Researcher: The site on this Staphylococcaceae DUF4145 domain-containing protein mixes greasy helical side chains with polar and positively charged ones. A binder has to cover the first kind without leaving the others short of water or partners.

The target is: MDNEKPMPETLFEYPSEIDKISKEFNNIITQSSNAEDLGYDHLAGIGYRKAIEFLVKDYLIEFKNEDRDSISSKLLSQCIKSIDDERIQNLAKAASWIGNDETHYIRKHIDKDIQDLKSFLHTLTSLVSFEIQISKAEDFINNN

The starting 78-residue minibinder is: MTPKELIDFLNRFGEERGASEEFVEKLRKYIEKRGKGGIITIDDLIEMIEELMDEDDENSSDLADLLLFLVLELVARR

Predicted starting complex, target first:
């Protein structure tokens, strides 16, 4: 028997560890999910792609300790190529629809594939969260 | 939404976000030119975001970001 209140199907959930490295990610995800609920799928897709940029750049800056001014000035595709974990890099590529070359966001295709975009983005947040948790375990070992 | 209503909202939104008056004015002129004096729809604004994102310079990218956040706020309030 299902006693839970229905949640909107477009509600995007992700690990709380992400909020610790990217404050802007929460804001844009919430706004994008809201737009999707209202039927603005194209707008929501643009928002989700911007969330990828926040996540990738903040991951490099806040978790990998790269220089903020340097990362902020780079194209998203260049930032993705600099990720040293191939699994994270490939998920970021898939989520961003960026190929081997620098490409502009293809907004007209995003509303066709918004569920795939959200699936890749969800997986990316999970993998980044796992890396954060592993780093905590490594710190525990090294400090004892 | 009329151009005047949208411009009034843009001015308040820009001040709340701390956007420079130069950027707000530049976006205002872009919206007025693209709107051609008629009613501006959410779909029109989305097209403007995409056009600005297709430009290959930093000013267009910043304007696209401001417009994106503006439109996300507009739909949330309506």
């Amino acid at each position: 028997m299902d006693n839970e209140k229905p949640m909107p199907e477009t509600l995007f959930e992700y690990p709380s560890e992400i909020d610790k490295i990217s404050k802007e990610f929460n804001n844009i995800i919430t706004q994008s999910s809201n737009a999707e609920d209202l039927g603005y799928d194209h707008l929501a897709g643009i928002g989700y792609r911007k969330a990828i940029e926040f996540l990738v750049k903040d991951y490099l800056i806040e978790f990998k300790n790269e220089d903020r001014d340097s990362i902020s000035s780079k194209l998203l595709s260049q930032c993705i190529k600099s990720i040293d974990d191939e699994r994270i890099q490939n998920l970021a590529k898939a989520a961003s629809w960026i190929g081997n070359d620098e490409t502009h966001y293809i907004r007209k295709h995003i509303d066709k594939d918004i569920q795939d975009l959200k699936s890749f983005l969800h997986t990316l947040t999970s993998l980044v969260s796992f890396e954060i948790q592993i780093s905590k375990a490594e710190d525990f070992i090294n400090n004892n | 939404m009329t151009p005047k209503e949208l411009i009034d909202f843009l001015n308040r939104f820009g001040e709340e976000r701390g956007a420079s008056e130069e950027f707000v004015e530049k976006l205002r002129k872009y919206i007025e030119k693209r709107g051609k004096g008629g009613i501006i729809t959410i779909d029109d604004l989305i097209e403007m975001i995409e056009e600005l994102m297709d430009e290959d310079d930093e000013n267009s990218s910043d304007l696209a970001d401001l417009l994106l956040f503006l439109v996300l706020e507009l739909v949330a309030r309506r």

Modeller: Every structure and binding effect here is computed, with nothing measured. The binder starts with helices 3 and 4 against the target. Each mutant is compared with its parent, the best design so far.

Researcher: Is the binder mutant with E50->R and L72->Q a predicted gain, loss or neutral for binding?

Modeller: A large predicted loss, with no reliable placement on the target. In the parent, E50 hydrogen-bonds to target H42, and L72 rests against target Q31 and L43. Burying a polar amide at 72 could be costly, though either change may contribute.

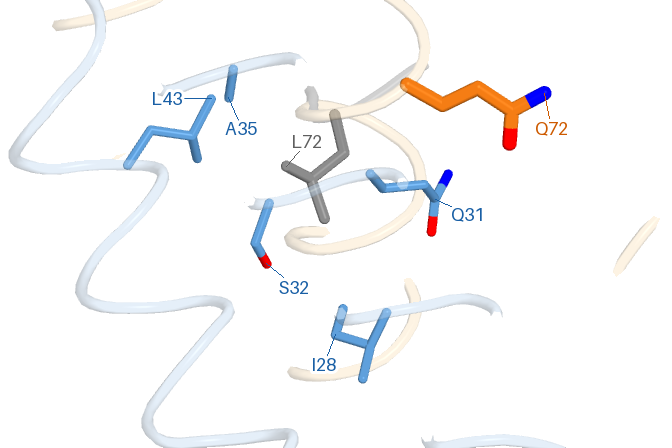
L72->Q is overlaid on the parent's pose near target Q31 and L43, with the old side chain gray, the new one orange and target residues blue. Here and below, any dashes link polar atoms that lie close in one sampled model; only those that persist from model to model count as bonds in the text.

Researcher: Are D54->R and L72->F expected to enhance or reduce affinity?

Modeller: Expected to do neither, so the parent stays. Position 54 loses its salt bridge to target R107. F72 keeps leucine's contacts and adds target I28, S32 and A35, while binder F69 reaches target Q31. The extra packing may offset the lost bridge.

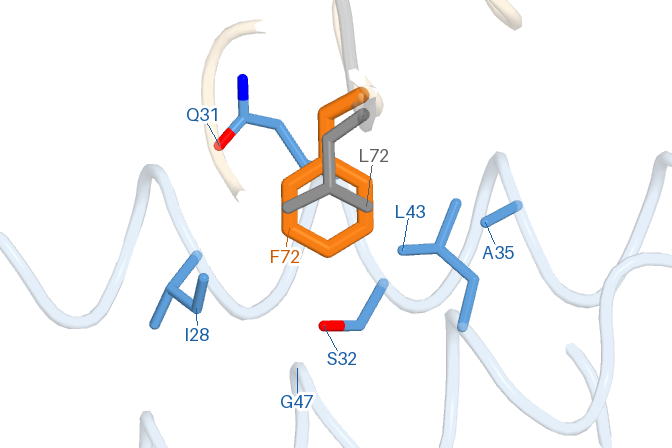
L72->F is shown among target I28, Q31, S32, A35 and L43.

Researcher: If you tried M53->K and V71->N, what would you anticipate?

Modeller: A steep decline in predicted binding, and no dependable pose. Binder M53 lay against target R107, and V71 against target L43. Lysine could repel the arginine, and asparagine is a poor partner for leucine, but their effects cannot be separated.

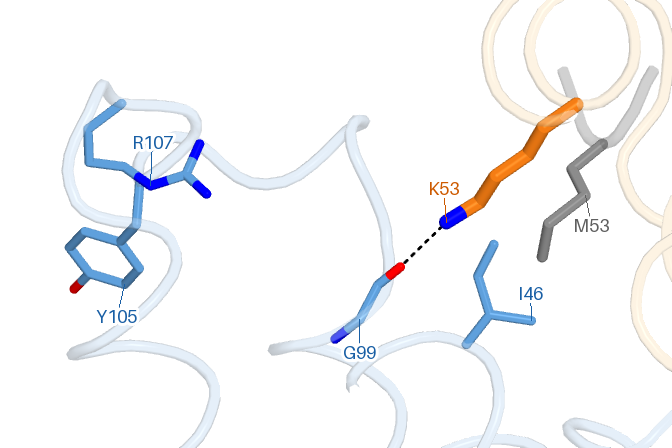
M53->K is shown near target I46, Y105 and R107.

Researcher: Would E50->R with F69->Y outcompete the parent?

Modeller: No, it is predicted to lose. R50 still hydrogen-bonds to target H42, but neither it nor binder I46 packs against that histidine now, and D54's bridge to target R107 goes. Y69 keeps phenylalanine's contacts with target I28 and F54, so the trouble may lie along helix 3.

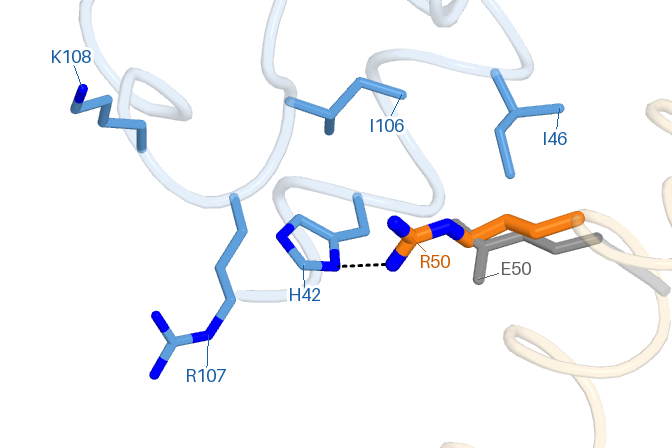
E50->R appears beside target H42, I46 and R107.

Researcher: How would you label V71->F with V75->M: gain, loss or neutral?

Modeller: A large computed loss, leaving the binding mode uncertain. Both helix 4 valines met target L43, and V75 also met target L38 and Y40. The replacements are still hydrophobic, so I suspect bulk or shape.

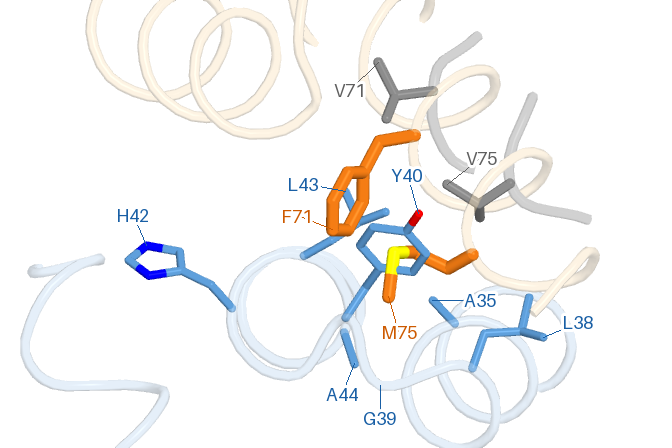
V71->F and V75->M are laid onto the parent's pose near target L38, Y40 and L43.

Researcher: Should I46->M with D54->L raise or lower affinity?

Modeller: It is expected to lower it. Binder M46 touches target H42 and L43 as isoleucine did, but E50 stops packing against that histidine. L54 trades the bridge to target R107 for contact with target T103. Flexible methionine may fit less snugly, though the change at 54 could also matter.

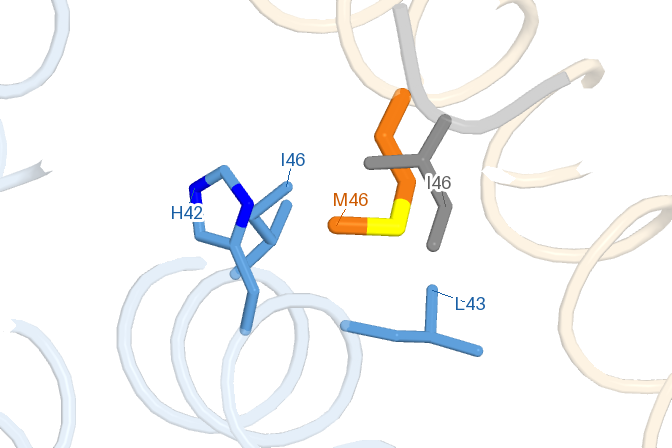
Binder I46->M is shown with target H42, L43 and I46.

Researcher: What would you anticipate from I46->S and L72->V?

Modeller: Essentially no change in predicted binding. Binder S46 keeps target H42 but loses L43, while V72 preserves leucine's contacts. D54's bridge disappears, but E50 gains one to target R49, and L68 reaches target I28. These shifts may balance out.

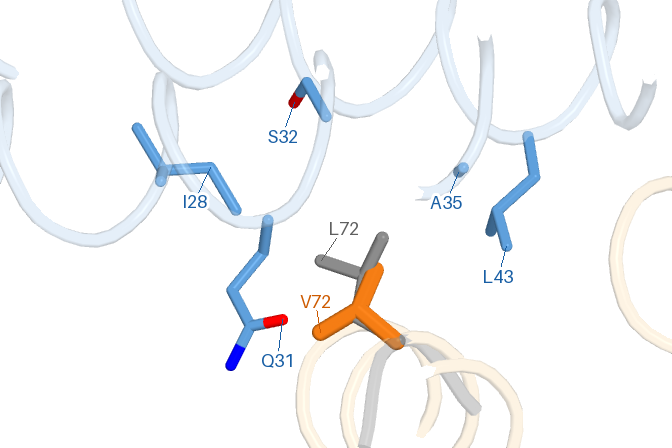
L72->V appears beside target Q31, A35 and L43.

Researcher: Would I42->A with D54->E beat the parent to the target?

Modeller: No, the prediction is that it would lose. A42 still touches target Y40, though alanine offers less surface than isoleucine. E54 keeps the negative charge but not the bridge to target R107, so even a conservative change can break a contact. Either could explain the decline.

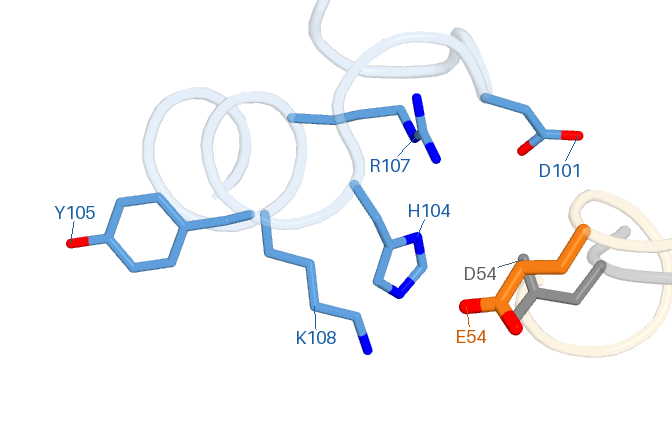
D54->E is shown near target Y105, R107 and K108.

Researcher: Gain, loss or neutral for M53->E with D65->S?

Modeller: Neutral, as modelled. Position 53 swaps packing against target R107 for a salt bridge to target R49. Position 65 goes from packing and pairing with target K50 to hydrogen-bonding with it. Both new side chains find polar partners, which may compensate.

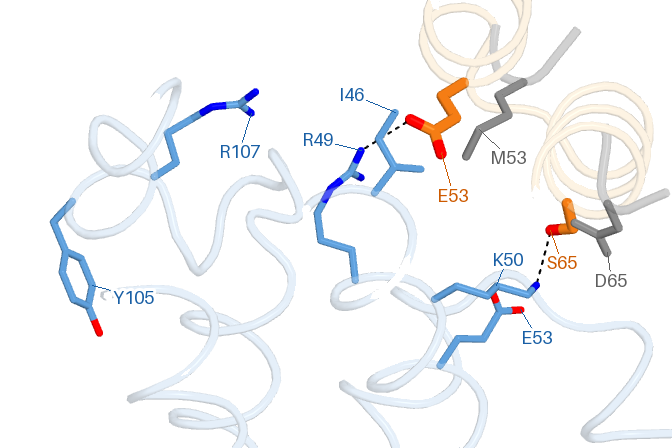
M53->E and D65->S are shown with target R49, K50 and R107.

Researcher: Do you expect D65->L with L72->H to enhance or reduce affinity?

Modeller: I expect a sharp reduction, and no convincing complex emerges. Leucine cannot replace D65's salt bridge to target K50, and histidine brings polar nitrogens to where L72 met target L43. Both could be mismatches.

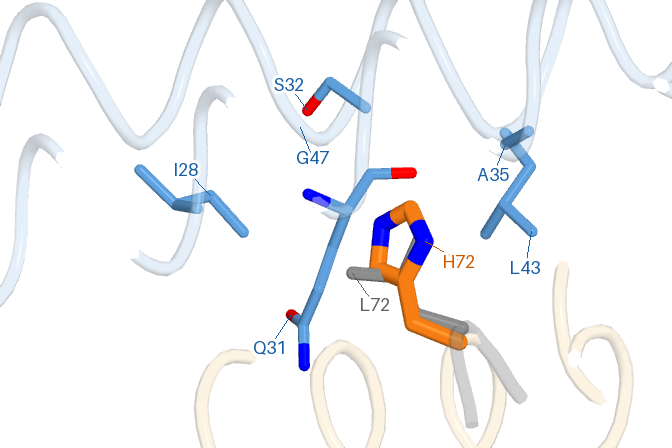
L72->H appears among target I28, Q31 and L43.

Researcher: Suppose the changes are L72->Y and V75->T. What happens to binding?

Modeller: A large predicted decline, without a trustworthy pose. Each adds a hydroxyl where the parent presents hydrocarbon to target L43. Stripping water from those groups may cost more than they recover, and tyrosine may also crowd the site.

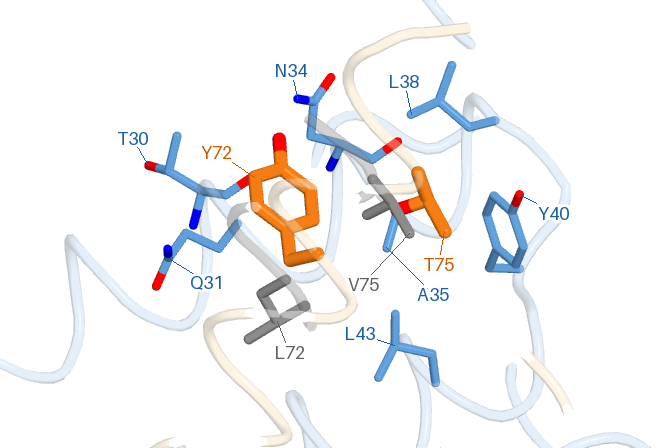
L72->Y and V75->T are overlaid on the parent's pose near target Q31, L38, Y40 and L43.

Researcher: Would S61->R with R78->Q outcompete the parent?

Modeller: Yes, it is predicted to, and it becomes the new parent. Position 61, on helix 4, has no lasting target contact before or after. Terminal Q78 just grazes target Y40, whereas arginine had no steady partner. Those contacts hardly explain the gain.

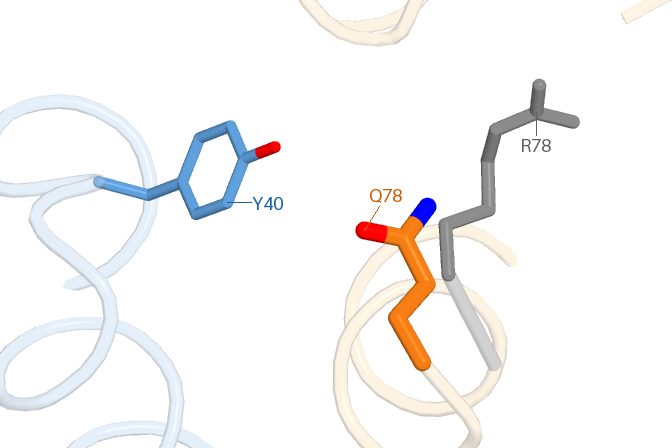
R78->Q is shown beside target Y40.

Researcher: On that parent, how would you label E16->N with L68->Q?

Modeller: A large predicted loss, with the docking unresolved. E16, on helix 1, had no steady target contact, while L68 lay against target I46 and K50. Losing hydrophobic packing at 68 is the likelier cause, though helix 1 could matter indirectly.

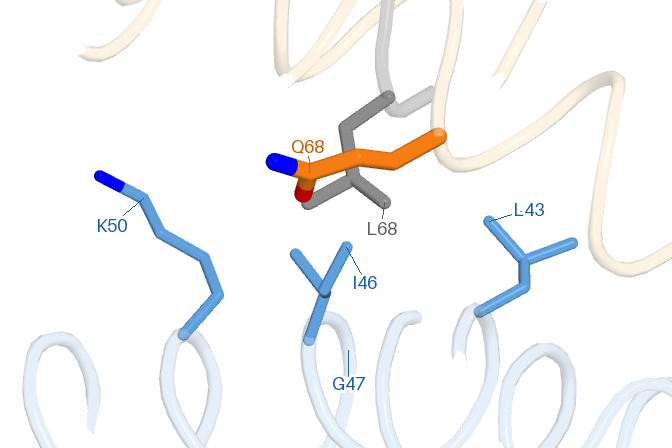
L68->Q is laid onto the parent's pose near target I46, G47 and K50.

Researcher: Are R17->N and I46->V expected to strengthen or weaken binding?

Modeller: Expected to strengthen it, and both carry forward. Position 17 gives up a glancing contact with target Q31. Binder I46 touched only target L43 in this parent, whereas V46 meets H42 too. The shorter branched side chain may seat better, but neither change is isolated.

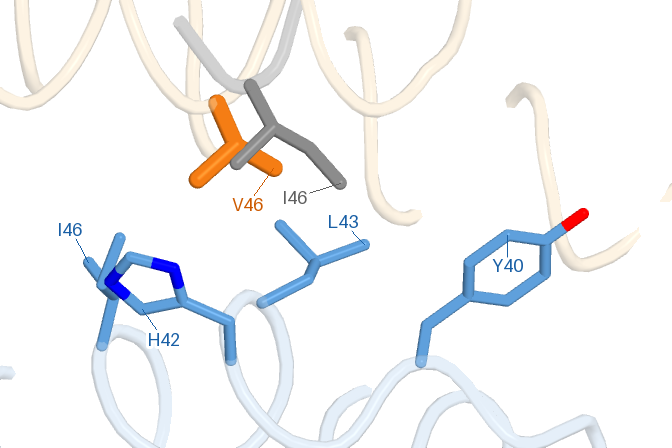
Binder I46->V appears with target Y40, H42 and L43.

Researcher: What would you anticipate from D54->R and L72->F in this new background?

Modeller: Essentially unchanged binding, by prediction. D54 has no steady partner here, and R54 puts a positive charge near target R107. F72 adds target I28, S32, A35 and G47, but packing is lost between D65 and target K50, and between V75 and target A35. The ring may gain contacts at its neighbours' expense.

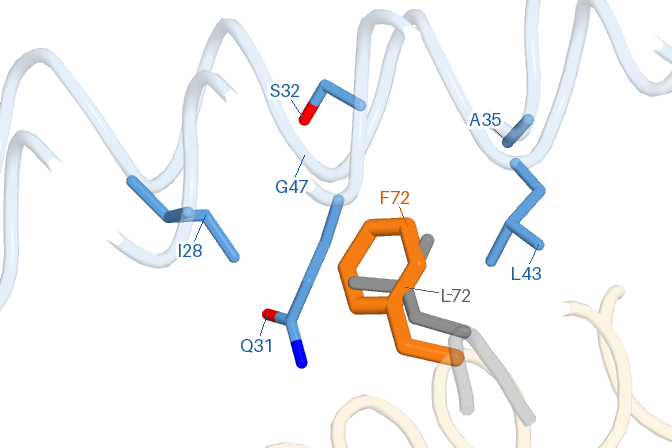
L72->F is shown among target I28, S32, A35 and G47.

Researcher: Would I42->W with L68->N win against the parent?

Modeller: No, it is predicted to lose heavily, with no credible pose. I42 met target Y40, and L68 met target I46 and K50. Tryptophan adds bulk, but another polar amide at 68 makes me suspect that position.

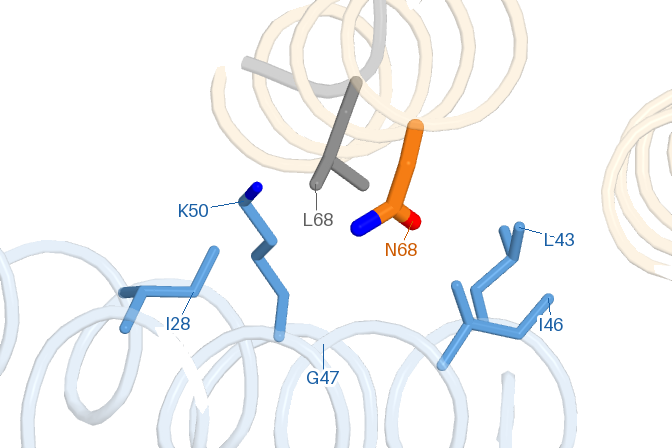
L68->N appears near target L43, I46 and K50.

Researcher: And I42->W with V46->S: gain, loss or neutral?

Modeller: Predicted neutral. W42 keeps contact with target Y40, and S46 keeps target H42 but loses L43. E50 gains a bridge to target R49, while D65 and V75 stop packing against target K50 and L43 respectively. Tryptophan can apparently fit, which points further toward L68->N in the previous mutant.

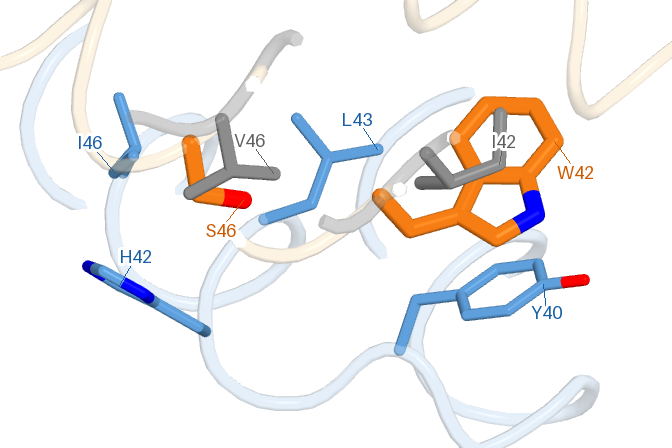
I42->W and V46->S are shown with target Y40, H42 and L43.

Researcher: Should N11->K with L72->F enhance or reduce affinity?

Modeller: It is expected to reduce it. Position 11, on helix 1, holds no target contact either way. F72 adds target I28, S32 and G47, while V75 loses target A35. Phenylalanine was tolerated alongside D54->R, so the contacts leave the cause unclear.

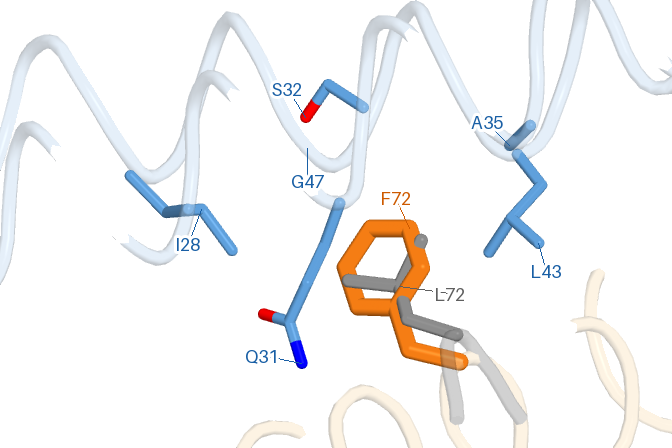
L72->F appears with target I28, Q31, S32, L43 and G47.

Researcher: If you tried E50->P and A76->L, what would you expect?

Modeller: A severe decline in predicted binding, with no settled placement. E50 hydrogen-bonded to target H42, packed against target I46 and paired with target R107, while A76 only brushed target N34. Proline cannot make those polar contacts and may distort helix 3, although the larger leucine could contribute.

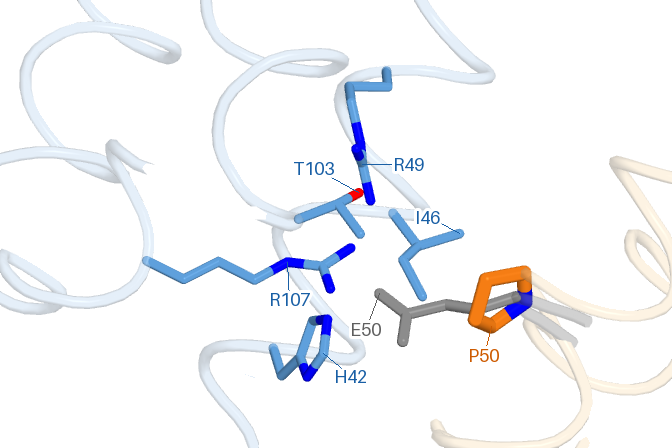
E50->P is overlaid on the parent's pose near target H42, I46 and R107.

Researcher: Which design comes out best overall?

Modeller: The one carrying R17->N, I46->V, S61->R and R78->Q. It is predicted to bind better than the start, with a confidently modelled interface in which Q78 hydrogen-bonds to target Y40.

Its sequence is: MTPKELIDFLNRFGEENGASEEFVEKLRKYIEKRGKGGIITIDDLVEMIEELMDEDDENSRDLADLLLFLVLELVARQ

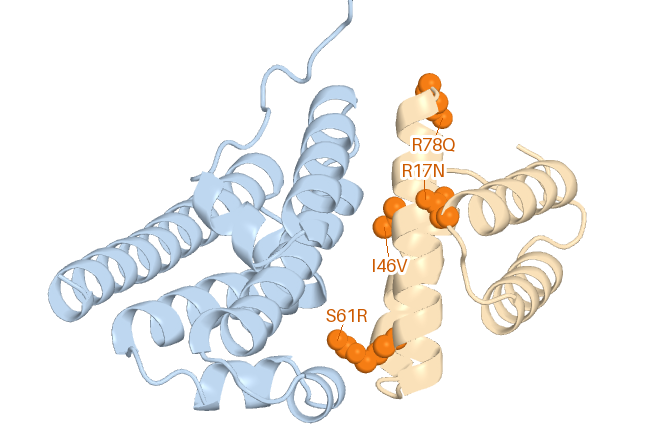
The final complex shows the target in pale blue and the binder in pale orange, with side chains that differ from the start as orange spheres.

Researcher: So what does this target want from a binder?

Modeller: The predictions favor a hydrophobic face on helix 4: L68 against target I46 and K50, F69 against target I28 and F54, and V71, L72 and V75 around target L43. Position 72 can accept valine or phenylalanine, though neither appears in an improved mutant.

On helix 3, they favor a sizeable hydrophobe at 42 against target Y40, compact valine at 46 against target H42 and L43, and I49 against target I46. Polar partners complete the site: glutamate at 50 for target H42 and R107, aspartate or serine at 65 for target K50, and glutamine at 78 for target Y40. The salt bridge from 54 looks dispensable.

They disfavor polar side chains at 68, 71, 72 and 75, enlarging both helix 4 valines together, and proline or arginine at 50. Because the changes come in pairs, each preference for a single position remains an inference.